Mutating a nanobody against a PqqD family protein

The target is a PqqD family protein from Dyadobacter sediminis: MTTYSLKKQDLVHSTFGETSLWMIKENGHIVELNESAQFIIDLLSQQNQTADSILAAVCAEYDVAASECQSDVTQTIDDLVMAGLLDVC

The starting nanobody, numbered sequentially like the target: QVQLQESGGGLVQAGGSLRLSCAASGNTRNIDSMGWYRQAPGKEREFVAGIEDGDPDYADSVKGRFTISRDNAKNTVYLQMNSLKPEDTAVYYCAADWSSRNVSYWGQGTQVTVSS

This is the structural model for those sequences.
């Protein structure tokens, strides 16, 4: 079963107004997240998650059925991994 | 993860030209668009030019003077800056956006200084 973890020790988080910015310590690059991507990061800041547990939390938060948001959640998780914010276990 | 490498900045006299480059490497699949923003001292970062699916877009302040292009084989975007003005002085940042714009990735920037 695949789990995801936030690479906390590799990142610096800053909130500027409504914008959430994450700096990658290694290269100083900045990642800017939209609201839903930041919600997923907030879940992972509390504990490691599976894709299924992330989907369940998103569906509950936004009061939508899993069939309506599964592909978007899956894509967002992949984007966060590719940007270097998440480890895959 | 993605790496963005900006280059081409420098000092130039007003009326001159510079060409900026931004090469993306690493986990570059599904990058939808790339572009340039700039930030002058004491000002907010502003959009300069972007290219998505071969379609360029420009801020009004640079239309006719700046041209964005992309080399698809190299995952590299270029910003040709002509007729430079002192007002163009800023740090220029390359940005890459993934599908649905959930995540935006920003380089470290390159300084452009236009002397009068």
């Amino acid at each position: 079963m695949t789990t995801y973890s936030l690479k906390k020790q590799d990142l610096v988080h800053s909130t500027f107004g409504e914008t959430s910015l994450w700096m990658i310590k290694e290269n100083g690059h900045i990642v800017e997240l939209n609201e839903s991507a930041q919600f997923i990061i907030d879940l992972l800041s509390q504990q490691n998650q599976t894709a299924d547990s992330i989907l369940a939390a998103v569906c509950a938060e936004y009061d939508v059925a899993a069939s309506e948001c599964q592909s978007d959640v899956t894509q967002t998780i992949d984007d966060l991994v590719m940007a270097g914010l998440l480890d895959v276990c | 993860q993605v790496q963005l490498q900006e280059s081409g900045g420098g000092l130039v006299q007003a009326g001159g030209s510079l060409r900026l480059s931004c090469a993306a490497s690493g986990n570059t699949r599904n990058i939808d668009s790339m572009g340039w923003y700039r930030q002058a001292p004491g000002k907010e970062r502003e959009f300069v030019a972007g290219i998505e699916d071969g379609d360029p877009d420009y801020a009004d302040s640079v239309k006719g003077r700046f041209t964005i292009s992309r080399d698809n084989a190299k995952n590299t975007v270029y910003l040709q800056m002509n007729s430079l003005k002192p007002e163009d002085t800023a740090v220029y940042y390359c940005a890459a956006d993934w599908s649905s714009r959930n995540v935006s990735y920003w380089g470290q920037g390159t300084q452009v200084t236009v002397s009068s």

Every structure and binding effect described here is computed, not measured.

The first round mutates binder tyrosine 105 to leucine. This CDR3 tyrosine lies against target Ile24, His29, Val31 and Ala83 and hydrogen-bonds to target Asn27. I'd call the mutation a big winner for predicted binding, and it enters the parent sequence. Leucine keeps only the His29 contact, while binder Val2 gains a backbone hydrogen bond with target Met82. Perhaps the smaller side chain lets the nanobody settle more comfortably.

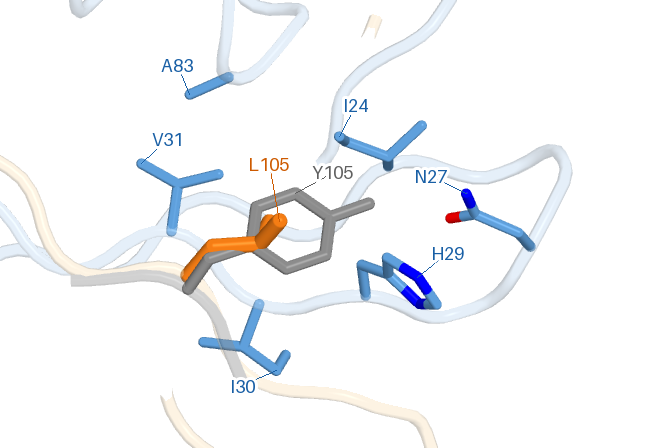
Tyrosine 105 to leucine near target Ile24, His29, Val31 and Ala83, with the old side chain gray, the new one orange and target residues blue. In every panel, a dashed line is a polar contact in that particular model; only those that persist from model to model count as bonds in the text.

Round two changes binder serine 99 to aspartate and serine 104 to glutamate. Ser99 grazes target Gln75, and Ser104 pairs backbone to backbone with target Glu32. The predicted outcome is a loss of binding. Asp99 finds no lasting partner, and Glu104 keeps the pairing but puts negative charge beside Glu32. Repulsion is plausible, though either mutation could be responsible.

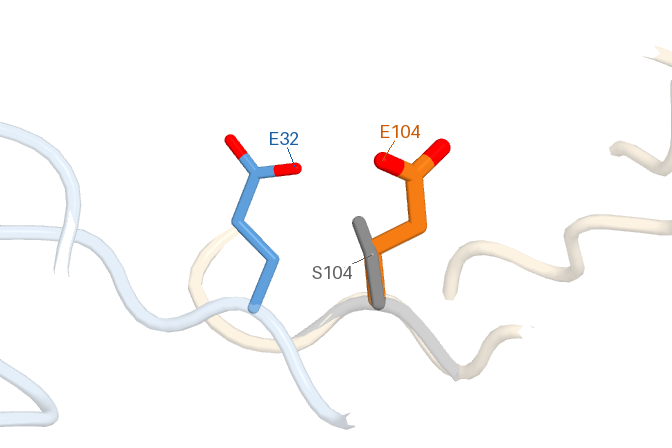
Serine 104 to glutamate, with target Glu32.

Round three mutates binder serine 104 to leucine, at the same backbone pairing with target Glu32. The calculations indicate that this disfavors complex formation. The pairing survives, leucine leans on Glu32, and binder Ser100 picks up target Gln75 and Asp79. Added contact need not help, and a greasy side chain may be a poor neighbor for a carboxylate.

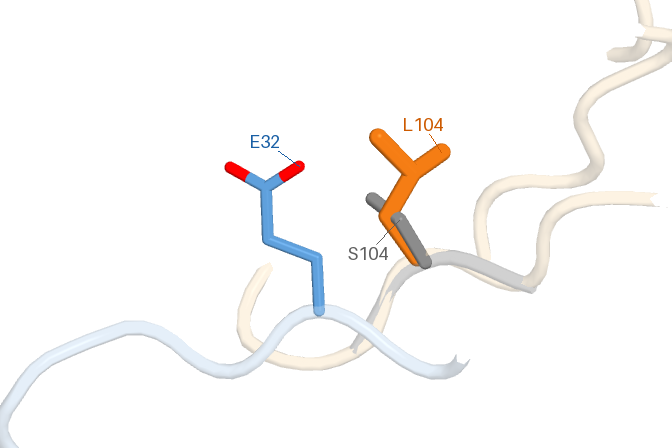
Serine 104 to leucine beside target Glu32.

Round four changes binder arginine 101 to phenylalanine and serine 104 to asparagine. Arg101 only brushes target Asn34, while Ser104 pairs with target Glu32. In the model, these mutations render the binder far less sticky. No reliable bound arrangement emerges, so there are no new contacts to explain the loss.

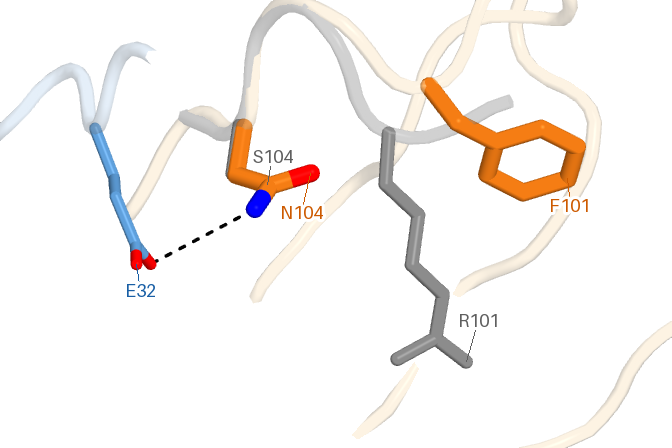
Serine 104 to asparagine and arginine 101 to phenylalanine, with target Glu32.

Round five mutates binder serine 99 to arginine and serine 100 to alanine. Ser99 lightly touches target Gln75, and Ser100 has no stable partner. I'd call the pair a winner for predicted binding, and both join the parent sequence. Arg99 forms a salt bridge with target Asp72 and rests on Gln75, while Ala100 stays unengaged. Elsewhere, binder Gln1 gains a hydrogen bond to target Lys7, and binder Val103 loses touch with target Asp79. Positive charge probably suits this acidic helix, although arginine is not tested alone.

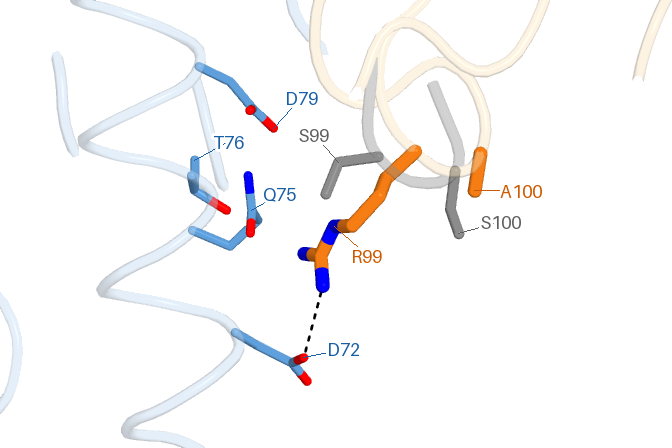
Serine 99 to arginine and serine 100 to alanine, with target Asp72, Gln75, Thr76 and Asp79.

Round six changes binder asparagine 27 to phenylalanine, tryptophan 98 to lysine and valine 103 to asparagine. Binder Asn27, in CDR1, touches target Met82, Trp98 covers target Asp79, Met82 and Ala83, and Val103 meets target Leu33 and Leu80. The computed outcome is a large loss of binding. The model cannot place this variant with confidence. Making two hydrophobic contact residues polar is a likely cause, but the three effects cannot be separated.

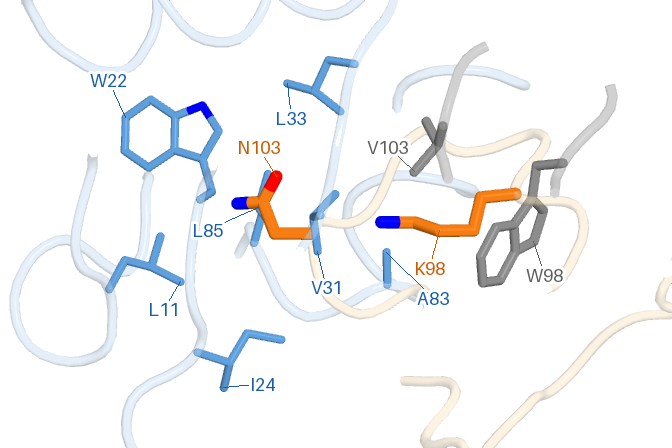
Valine 103 to asparagine and tryptophan 98 to lysine, laid onto the parent's pose near target Val31, Leu33 and Ala83.

Round seven mutates binder leucine 105 to tyrosine, restoring the original residue where leucine touches target His29. The calculations indicate that this strongly disfavors the complex. No dependable pose is found. The result agrees with the first round and suggests that tyrosine fits awkwardly here, despite its broad contact in the starting design.

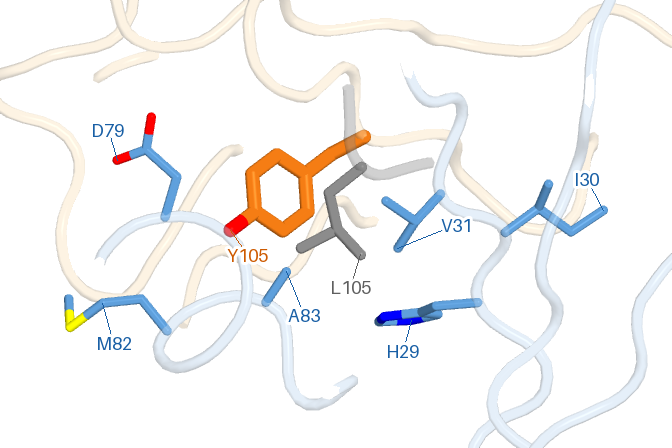
Leucine 105 to tyrosine near target His29, Val31 and Ala83.

Round eight changes binder aspartate 97 to tyrosine and tryptophan 98 to phenylalanine. Asp97 has no persistent target contact, while Trp98 lies over target Asp79, Met82 and Ala83. The pair is predicted to make the binder less sticky. Phe98 covers the same residues, Tyr97 finds no partner, and binder Asn30 gains hydrogen bonds to target Asp78 and Asp79. These contacts do not explain the decline.

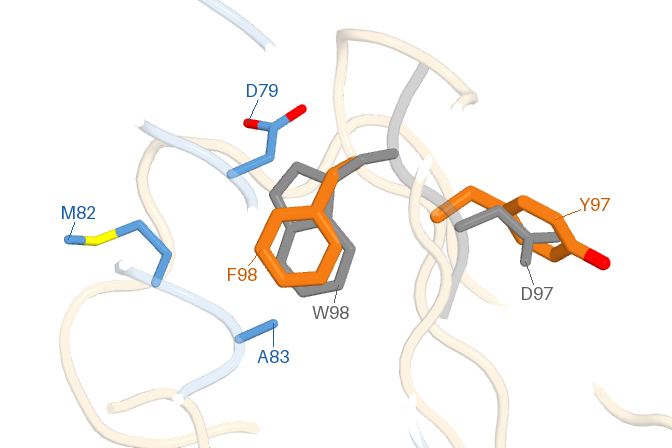
Tryptophan 98 to phenylalanine and aspartate 97 to tyrosine, with target Asp79, Met82 and Ala83.

Round nine mutates binder asparagine 27 to aspartate and asparagine 30 to aspartate, both in CDR1. The former rests on target Met82, and the latter skims target Gln75, Asp79 and Met82. I'd call this pair a loser for predicted binding. Asp27 retains Met82, but Asp30 sits close to target Asp79. Aspartate is shaped much like asparagine, so charge repulsion is the natural suspect.

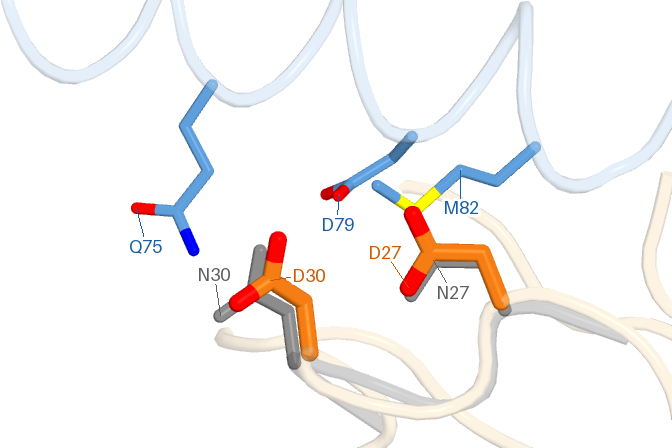
Asparagines 27 and 30 to aspartate, with target Gln75, Asp79 and Met82.

Round ten changes only binder serine 104 to asparagine, at the backbone pairing with target Glu32. The modelled outcome is a large loss of binding. The pairing persists, so the contacts offer no explanation. Asparagine is generally less comfortable in extended strands, which might matter here. This mutation alone could account for much of the result in round four.

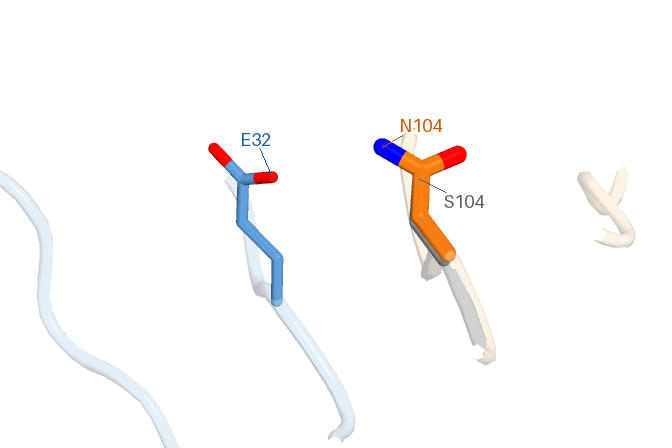
Serine 104 to asparagine next to target Glu32.

Round eleven mutates binder asparagine 30 to aspartate and serine 104 to isoleucine. Asn30 lightly contacts target Gln75, Asp79 and Met82, and Ser104 pairs with target Glu32. The calculations indicate that complex formation is strongly disfavored. Asp30 only grazes Met82, while Ile104 keeps the pairing and presses against Glu32. Binder Arg99 and Trp106 gain hydrogen bonds to target Gln75 and Glu32, respectively. Both mutations echo earlier losses, so either may contribute.

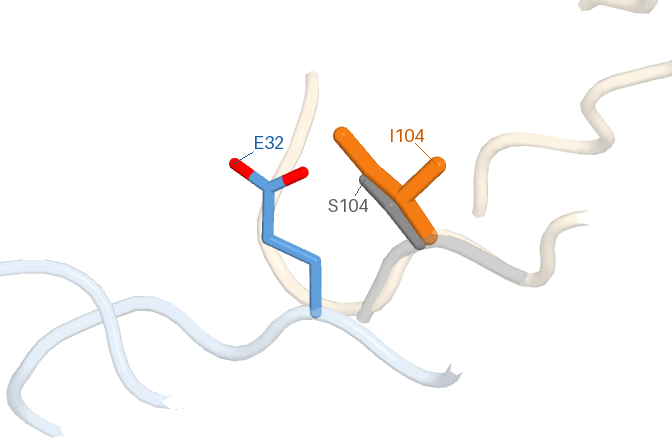
Serine 104 to isoleucine, with target Glu32.

Round twelve changes binder arginine 99 to tyrosine and leucine 105 to arginine. Arg99 engages target Asp72 and Gln75, and Leu105 touches target His29. In the model, the pair renders the binder much less sticky. Its placement is too uncertain to read contacts from. Losing the salt bridge could hurt, as could putting a long, charged side chain near a largely hydrophobic patch.

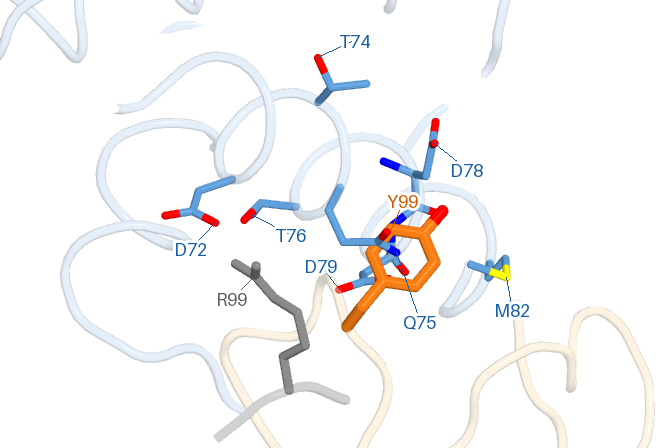
Arginine 99 to tyrosine, laid onto the parent's pose near target Asp72, Gln75 and Asp79.

Round thirteen mutates binder tryptophan 98 to phenylalanine, alanine 100 to serine and serine 104 to threonine. Trp98 covers target Asp79, Met82 and Ala83, Ala100 has no steady partner, and Ser104 pairs with target Glu32. I'd call the trio a big winner for predicted binding, and all three enter the parent sequence. Phe98 and Thr104 preserve the old contacts. The restored Ser100 nestles against target Gln75 and Thr76 and hydrogen-bonds to Asp79 through both side chain and backbone. Binder Asn30 gains hydrogen bonds to target Asp78 and Asp79, as it did alongside Phe98 in round eight, while binder Gln1 and Gln108 lose some contacts. The richer polar network may help, and threonine keeps a hydroxyl while favoring strand geometry, but no single mutation can take the credit.

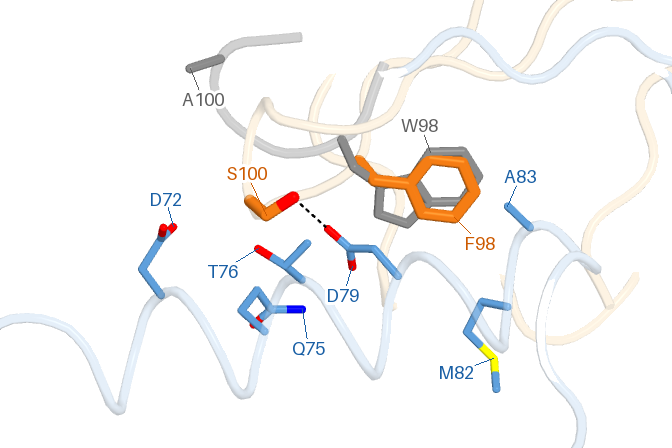
Tryptophan 98 to phenylalanine and alanine 100 to serine, with target Gln75, Thr76, Asp79, Met82 and Ala83.

Round fourteen changes binder asparagine 30 to aspartate and leucine 105 to phenylalanine. Asn30 now hydrogen-bonds to target Asp78 and Asp79 and touches Met82, while Leu105 meets target His29. The predicted outcome is weaker binding. Asp30 gives up those bonds and brings like charge near Asp79. Phe105 spreads over target Ile24, His29, Val31 and Ala83, much as tyrosine did. Repulsion, the bulky ring or both may be at fault.

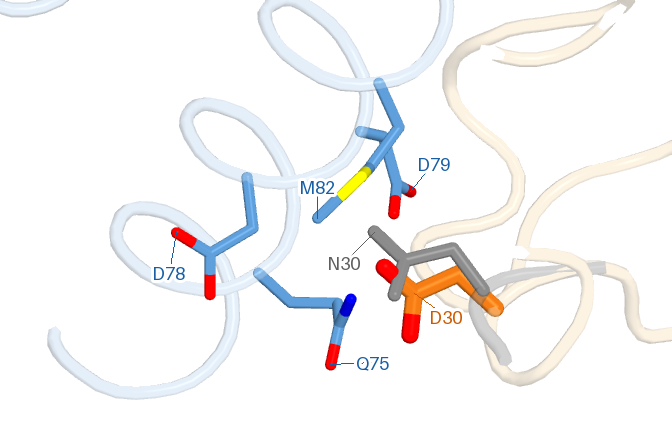
Asparagine 30 to aspartate among target Gln75, Asp78, Asp79 and Met82.

Round fifteen mutates binder asparagine 30 to arginine, arginine 99 to histidine and asparagine 102 to lysine. Asn30 bonds to target Asp78 and Asp79. Arg99 now touches target Gln75 and bonds through its backbone to Asp79. Asn102 pairs backbones with target Asn34 and also hydrogen-bonds to Asn34 and Thr76. The calculations indicate that the trio is about neutral toward complex formation, so the parent sequence stays. Arg30 forms a salt bridge with target Asp79, His99 keeps its predecessor's contacts, and Lys102 retains the backbone pairing while reaching target Ser36 and Asp72. However, binder Arg29 loses its salt bridge with target Asp78, and the asparagines' side-chain bonds are gone. Gains and losses may simply cancel.

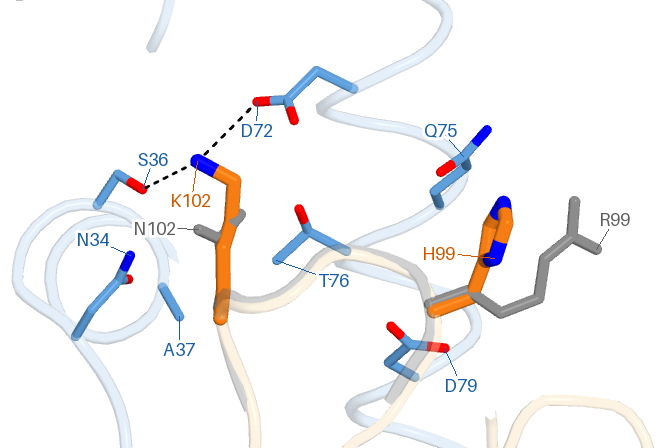
Asparagine 102 to lysine and arginine 99 to histidine, with target Asn34, Ser36, Asp72, Gln75 and Asp79.

Round sixteen changes binder valine 103 to arginine. The valine tucks against target Leu33, Asp79 and Leu80. This mutation is predicted to make the binder far less sticky. The model finds no convincing complex. Even with an aspartate nearby, the spot between the leucines probably needs a compact, nonpolar side chain.

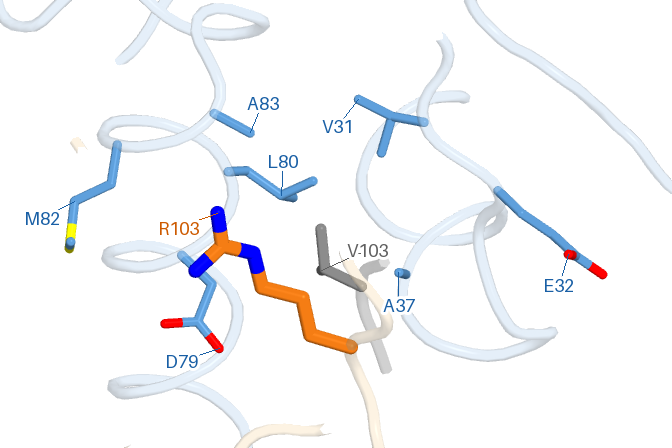
Valine 103 to arginine near target Val31, Asp79, Leu80 and Ala83.

Round seventeen mutates binder arginine 99 to threonine and valine 103 to tyrosine. Arg99 contacts target Gln75 and Asp79, and Val103 sits against target Leu33, Asp79 and Leu80. I'd call the pair a heavy loser for predicted binding. Again no trustworthy pose appears. Tyrosine may be too large for the valine's niche, though losing arginine could also contribute.

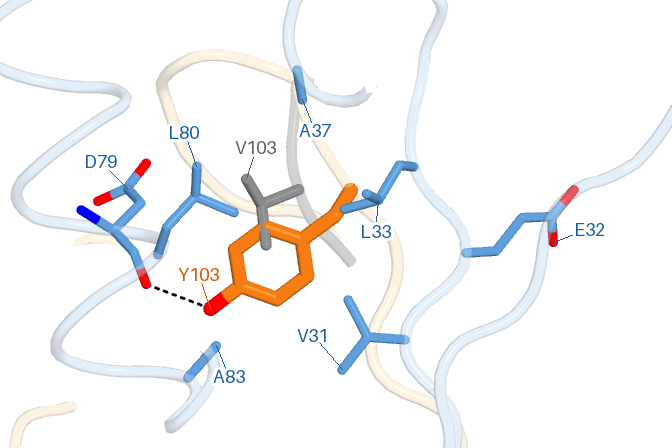
Valine 103 to tyrosine near target Leu33, Asp79 and Leu80.

The best design overall comes from round thirteen. It differs from the start by Phe98, Arg99, Thr104 and Leu105, has a confidently modelled interface and is predicted to bind far better.

Its sequence is: QVQLQESGGGLVQAGGSLRLSCAASGNTRNIDSMGWYRQAPGKEREFVAGIEDGDPDYADSVKGRFTISRDNAKNTVYLQMNSLKPEDTAVYYCAADFRSRNVTLWGQGTQVTVSS

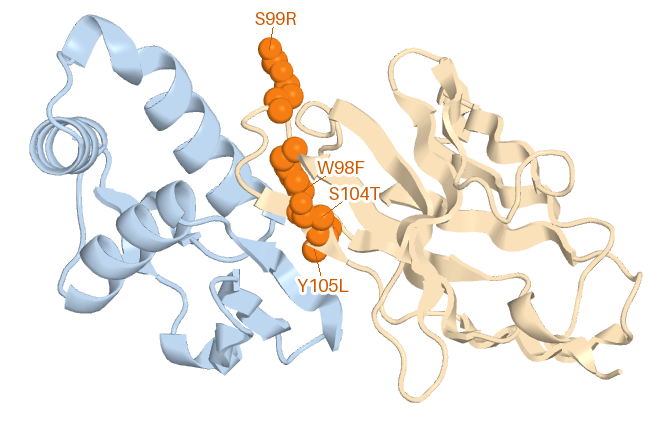
The whole final complex, with the target pale blue, the binder pale orange and side chains that differ from the start as orange spheres.

The predictions favor a binder that pairs with the target's strand edge while gripping the neighboring acidic helix. Binder residues 102, 104 and 106 make backbone hydrogen bonds with target Asn34, Glu32 and Ile30, and binder Leu4 bonds to target His29. Along this stretch of the binder, the model prefers compact valine at 103 against target Leu33 and Leu80, serine or threonine at 104, and leucine at 105 beside target His29.

On the helix, the favored design lays an aromatic ring at binder position 98 over target Asp79, Met82 and Ala83. It meets target Gln75, Asp78 and Asp79 with positive or hydrogen-bonding side chains, namely binder Arg29, Asn30, Arg99 and Ser100, although further positive charge brings no clear predicted gain.

The predictions argue against large or polar replacements at binder 103, leucine or asparagine at 104, and tyrosine at 105. They also disfavor acidic residues at binder 30, 99 and 104, though these appear only alongside other mutations. Throughout, a side chain that touches more of the target does not necessarily improve predicted binding.